# Side-chain replacements in a minibinder against a concanavalin A-like lectin/glucanase

The target was a concanavalin A-like lectin/glucanase from leotiomyceta.

Target sequence: MRSFSSIAALPLAARIVAAGKYDAWKFGNMFTLGSDSSVITKATYTLVPPSIPCGTVISNQNDQPWMSIWVGISQSVSDQGSDLFQPLLNWAPDNSAAGCPASNTEWCVAASTFTGSTQVAQPYIAIPSKSDVDFELVYDASKGVTQKVWINGAMVSQQTDVDGNGKGPTYIYSSNECYQGACGTLPAYSWSNLTVTLAKADKTFGDSLQLTGATSTGVKTTDDGKTWHVDAIKINQDFFYTDGSNKQC

Starting binder sequence: RRLTEDEIDLFLEAVAPPFASAFPGVFDDPDAEFELGPDRTITARTRLGEVKARLIPRRNEAILVVQHGNRIAFIPVPRTDELLDLFGLSR

All structures and outcomes described here came from computation, and none was measured in the laboratory.

## Design 1: V65I/V66R

V65I/V66R produced a large predicted loss relative to the starting binder, which remained the running best. Neither valine, both in binder strand 4, had lasting contact with the target, and the variant could not be placed reliably. The larger side chains, one of them charged, may have disturbed the binder's own packing.

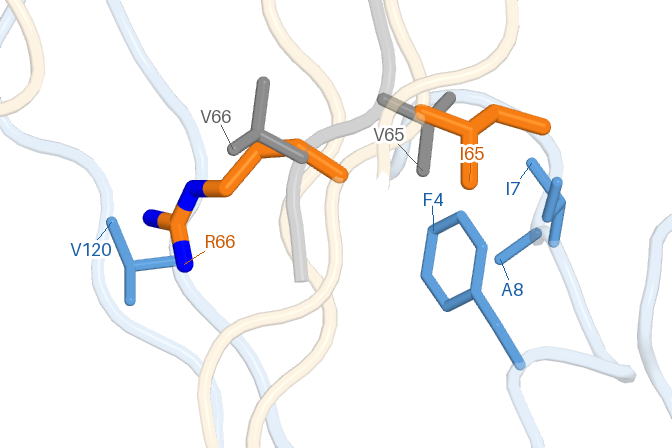
V65I/V66R laid onto the earlier pose near target F4, I7, A8 and V120, with old side chains gray, new ones orange and target residues blue. Dashes in these pictures mark polar contacts in a single prediction; some don't hold up in repeat predictions, and the text doesn't count them.

## Design 2: S21L/V66A

With S21L/V66A, predicted binding was essentially unchanged, and the pair was not kept. In binder helix 1, S21 had made no persistent contact, and L21 only grazed target G116. Position 66 stayed out of contact, so the added hydrophobic bulk at 21 was the only new, and marginal, connection.

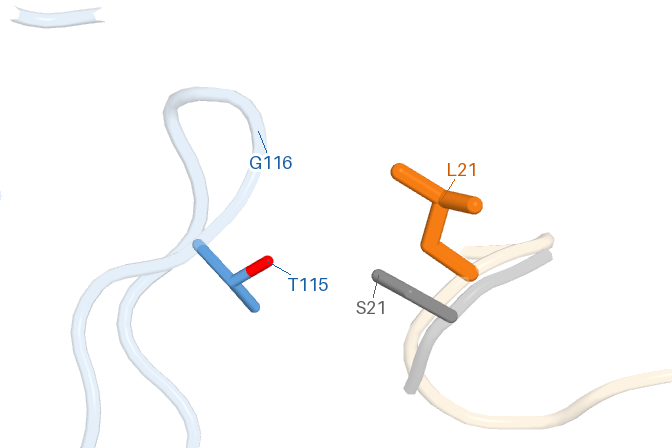
S21L beside target T115 and G116.

## Design 3: I75N/P76F

The I75N/P76F variant was expected to be a stronger binder and became the running best. In binder strand 5, I75 had brushed target T118, whereas the amide of N75 hydrogen-bonded to target S117 and T118. F76 made no stable contact in place of proline's faint one with target S117. The pose shifted, bringing binder A73 against target V120 and taking binder R58 off target Y179. Better pairing with the two hydroxyl residues, or relief of proline's constraint on the strand, could account for the gain.

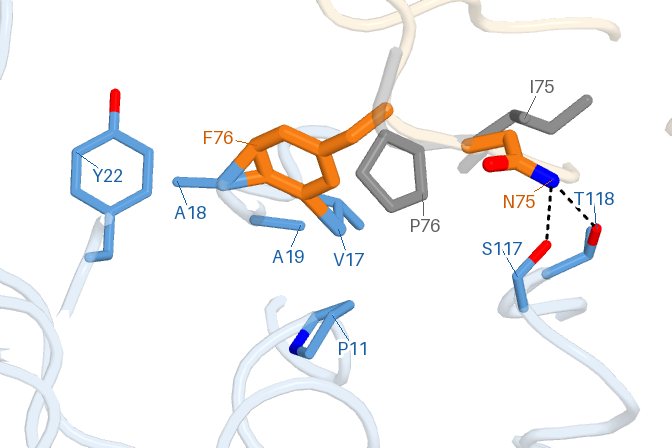
I75N/P76F with target residues including Y22, S117 and T118.

## Design 4: R58E/R71K

R58E/R71K led to a large predicted loss and was discarded. R58, in a binder loop, had lain against target D63, forming a salt bridge with it and a hydrogen bond to the backbone of target N62. R71, in binder strand 5, had formed a salt bridge with target D161. The variant had no dependable pose. Repulsion between E58 and the aspartate was a plausible cause, although the lysine may have contributed.

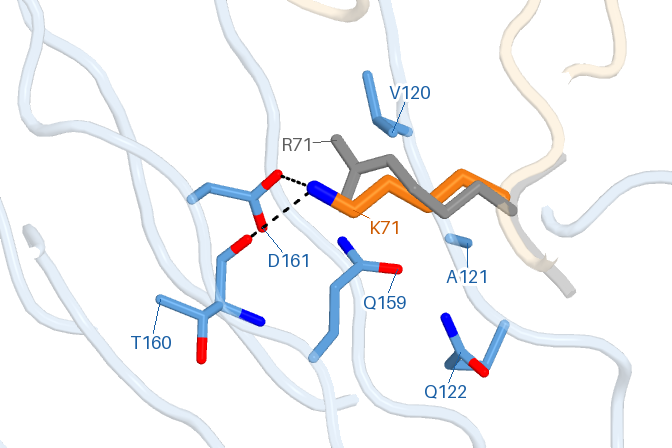
R71K near target V120, Q159, T160 and D161.

## Design 5: I63L/F74Y

A predicted gain followed I63L/F74Y, and both replacements were carried forward. In binder strand 4, L63 reached target A9, where isoleucine had lacked a regular partner. Y74, in strand 5, preserved phenylalanine's packing and backbone hydrogen bond with target Q119 and also met target L10. The pose moved, and binder A73 lost its packing against target V120. The new nonpolar contacts may have helped, but neither replacement was tested alone.

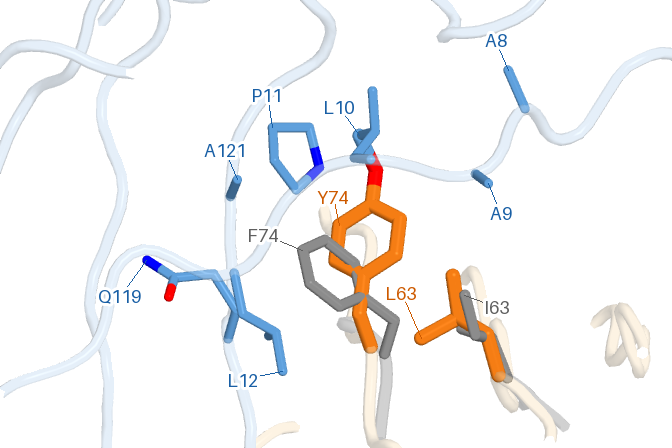
I63L/F74Y with target residues including A9, L10 and Q119.

## Design 6: E5D

E5D made no appreciable difference to predicted binding and was not retained. Neither acidic side chain at this position in binder helix 1 engaged the target. Binder R59 gained a backbone hydrogen bond to target D63, without evident benefit.

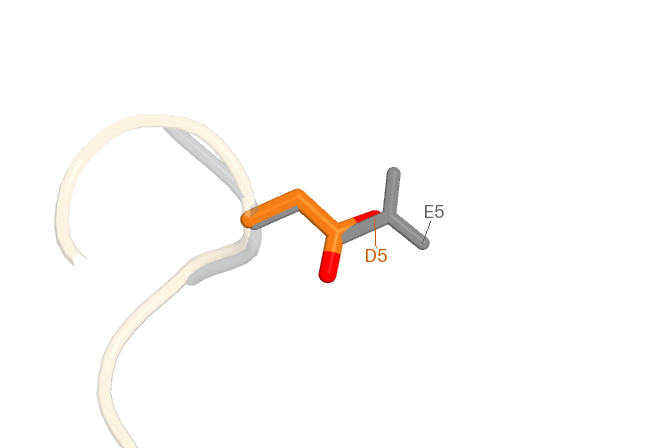
E5D, with the old binder laid onto the new pose and no target residue close enough to draw.

## Design 7: E61S

E61S yielded a predicted gain and became the running best. The glutamate in this binder loop had only skimmed target K21, while serine settled against target Y22. Binder R59 also gained a hydrogen bond to target S59 and a backbone hydrogen bond to target D63. In the starting complex, E61 had sat close to target D23, so removing a negative charge may have let the loop fit this acidic region better.

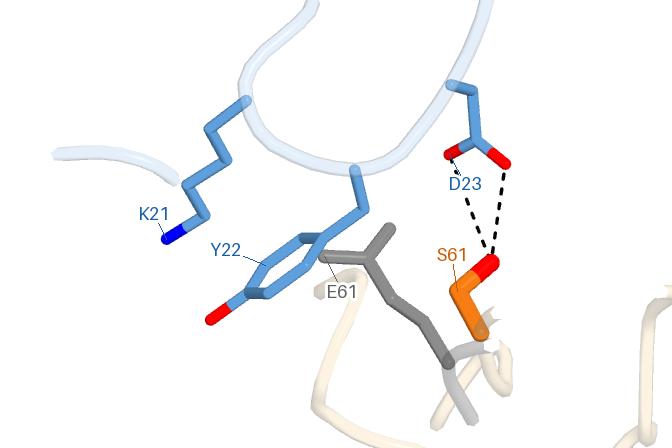
E61S beside target K21, Y22 and D23.

## Design 8: R58N

The R58N variant was expected to be a much weaker binder and was set aside. Arginine had rested on target D63, whereas the shorter, neutral asparagine packed against and hydrogen-bonded to target Y179. The pose shifted, and binder F19, A22 and R59 lost their packing against target T118, V120 and D63, respectively. This single replacement suggested that arginine's reach and charge helped position the whole binder, a role that a new hydrogen bond did not fill.

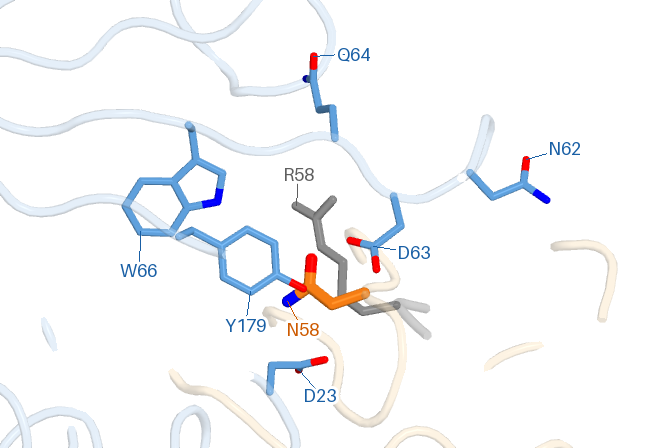
R58N among target residues including D63, W66 and Y179.

## Design 9: E5D/F19A/R40D

Together, E5D/F19A/R40D gave a predicted gain, and all three entered the running best. F19, in binder helix 1, had leaned on target T118, a contact that alanine gave up. Positions 5 and 40, the latter in strand 2, had no lasting contacts before or after. In the shifted pose, binder N75 packed against T118 and lost its hydrogen bonds to target S117. Removing the ring may have made room around T118, but the contacts did not settle the cause. E5D alone had been neutral, which pointed toward the other two replacements.

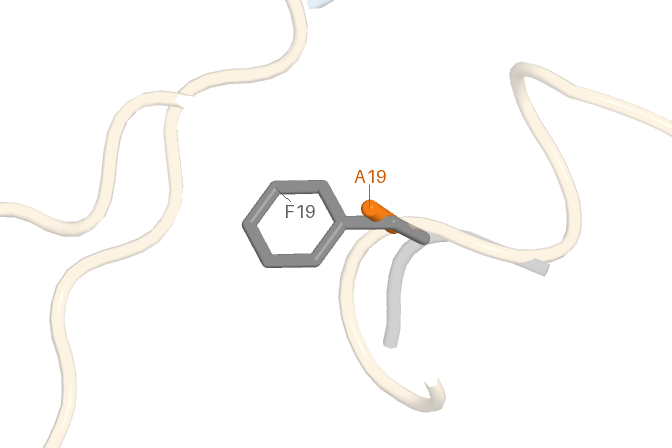
F19A, with the old binder laid onto the new pose and no target residue near enough to show.

## Design 10: D5E

The reversal D5E left predicted binding about level, so D5 stayed. Although the pose shifted, neither residue held a contact with the target. This supported the view that position 5 had contributed little to design 9.

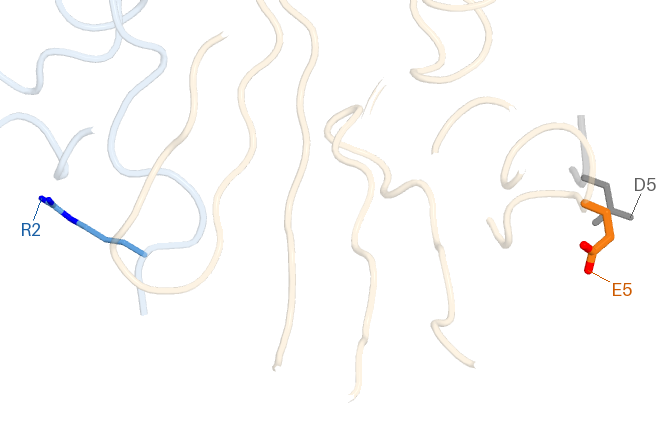
D5E near target R2.

## Design 11: E82H

Neither a gain nor a loss was predicted for E82H, which was not adopted. This position in binder helix 2 had no consistent target partner as glutamate or histidine. Elsewhere, binder S21 came to rest on target T118, while binder P18 lost its backbone hydrogen bond to the same residue.

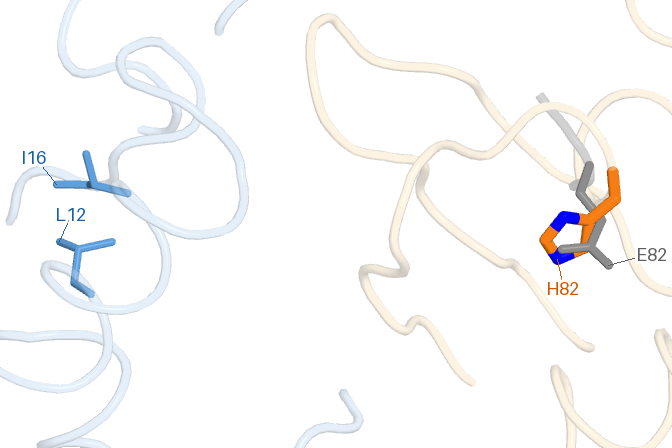
E82H near target L12 and I16.

## Design 12: S61K/P78K

S61K/P78K was expected to bind about as well as the running best, which was retained. Binder S61 had packed against target Y22 and hydrogen-bonded to target D23; K61 instead formed a salt bridge with D23 and lay against target Y179. In another binder loop, K78 gave up proline's packing on Y22. The pose shifted, and binder R59 met target N60. The favorable charge pair may have been offset by the two contacts lost with the tyrosine ring of Y22.

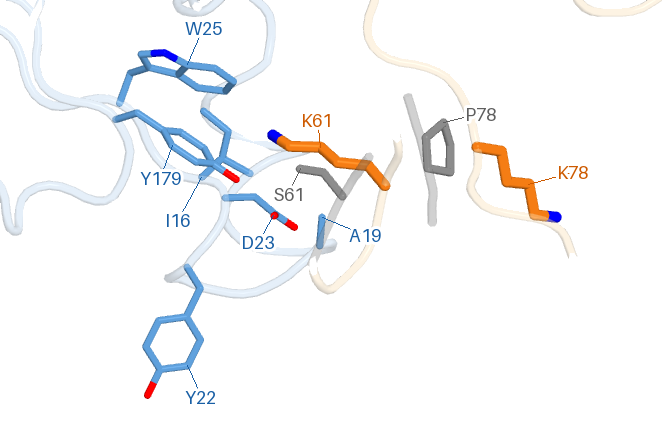
S61K/P78K with target residues including Y22, D23 and Y179.

## Design 13: D31N/R71H

The D31N/R71H pair was expected to make a weaker binder and was dropped. Position 31, in a binder loop, remained without a partner. H71 packed against target V120 and Q159 but lacked arginine's salt bridge to target D161. The pose also changed, breaking the backbone hydrogen bond between binder N70 and target Q122. A shorter, mostly uncharged histidine probably suited D161 poorly, though its effect was not isolated.

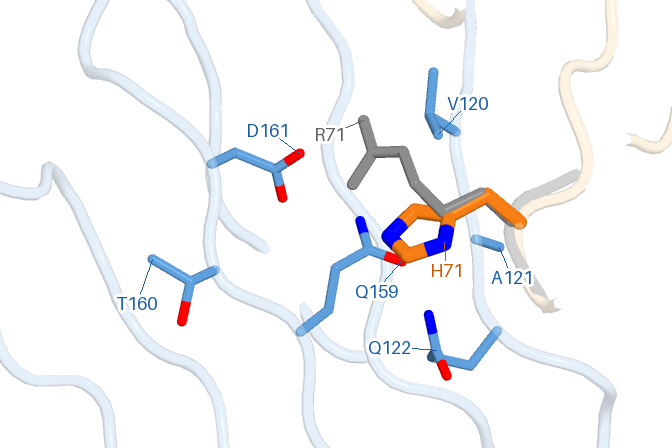
R71H near target V120, Q122, Q159 and D161.

## Design 14: D28E/R58V/R71K

For D28E/R58V/R71K the outcome was a predicted loss, and the running best stood. Binder loop position 28 stayed out of contact. R58 had packed against target D63 and W66, whereas valine made only glancing contact with target D23, D63 and Y179. K71 kept the salt bridge to target D161, packed against target V120 and Q159, and hydrogen-bonded to the backbone of target T160. Binder R59 and N60 also gained hydrogen bonds to target Q180 and D23, respectively. Given design 8, losing R58 was the likeliest cause.

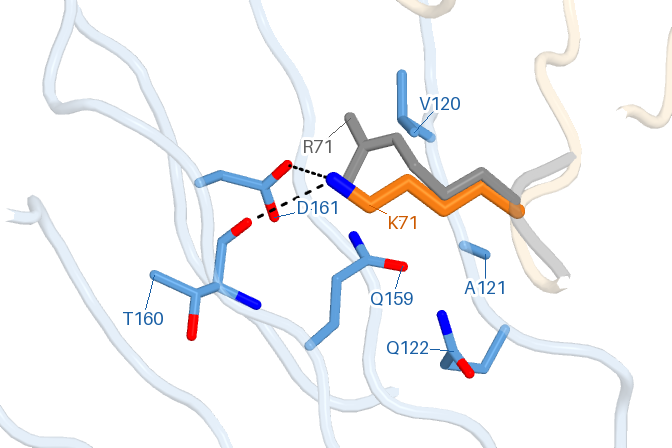
R71K with target V120, Q159, T160 and D161.

## Design 15: N70S/A73Q

N70S/A73Q brought a large predicted loss and was not carried forward. Binder loop residue 70 still hydrogen-bonded to target Q122, though no longer through the backbone. In strand 5, A73 had lightly touched target T118, Q119 and V120, while Q73 pressed against V120. As the pose shifted, binder R71 gained packing on V120 and binder Y74 a backbone hydrogen bond to T118. However, binder P18 and S61 lost their hydrogen bonds to target T118 and D23, and binder N75 no longer packed on T118. Glutamine may have been too bulky for the closely paired strands, but N70S could not be excluded.

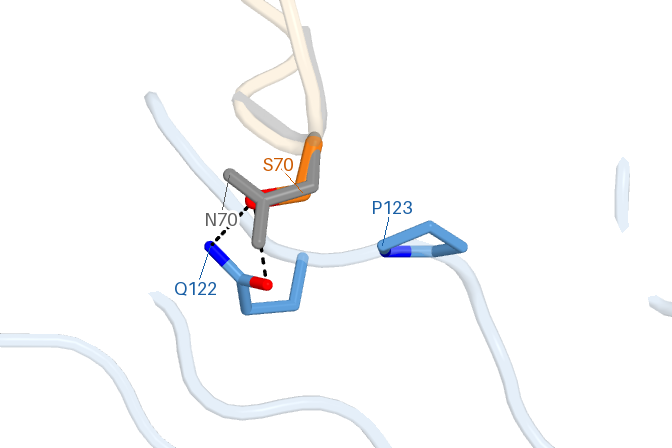
N70S beside target Q122 and P123.

## Design 16: D5Q

D5Q had no clear effect on predicted binding and was not kept. Like aspartate and glutamate, glutamine formed no enduring target contact from this part of binder helix 1, so removing the charge appeared to matter little.

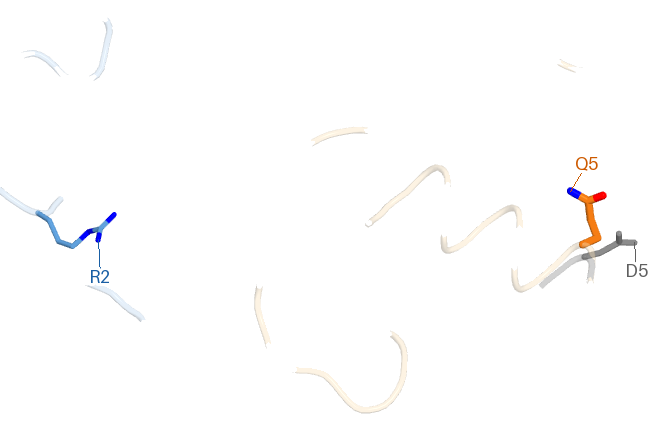
D5Q near target R2.

## The final design and the target's preferences

Design 9 was the best overall and was expected to be a much stronger binder than the starting sequence, with a reliably modelled interface. It carried E5D/F19A/R40D/E61S/I63L/F74Y/I75N/P76F.

Final binder sequence: RRLTDDEIDLFLEAVAPPAASAFPGVFDDPDAEFELGPDDTITARTRLGEVKARLIPRRNSALLVVQHGNRIAYNFVPRTDELLDLFGLSR

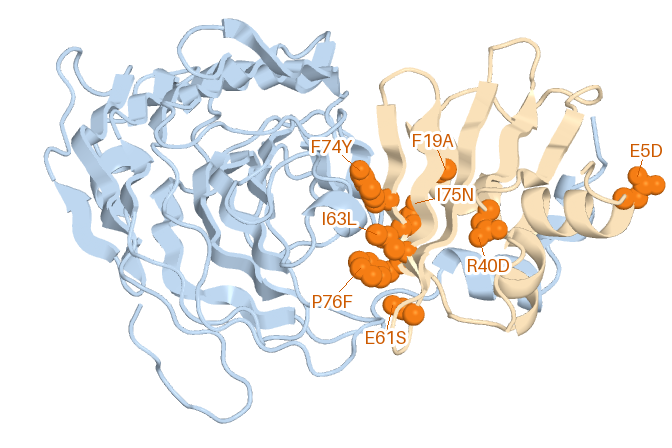
The final complex, with the target pale blue, the binder pale orange and side chains that differ from the start as orange spheres.

The predictions favored a binder strand paired with the target's strand, through backbone hydrogen bonds from binder I72 and Y74 to target A121 and Q119. Backbone bonds from binder N70 to target Q122 and from binder P18 to target T118 flanked this pairing, and binder A22 and I72 packed against target V120 and P123. Along the binder strand, the favored pattern was a small residue at 73, an aromatic at 74, a polar amide at 75 for target T118, and an aromatic at 76. Although F76 had no stable contact when introduced, it finally lay against target Y22, W25, W66 and Y179, with binder P78 also on Y22. These strand preferences came from combined replacements and were therefore tentative.

The predictions also favored long, basic side chains facing the target's aspartates: binder R58 and R59 at D63, and binder R71 at D161. Arginine at 58 had the firmest support, since every variant lacking it showed a predicted loss. At binder position 61, beside target Y22 and D23, serine was preferred to glutamate, and lysine appeared tolerable. Changes at 5 and 82 offered little. The models argued against shortening R58 or placing acidic residues near target D23 and D63 and, less directly, against removing the charge at binder position 71, enlarging A73 or introducing arginine at 66.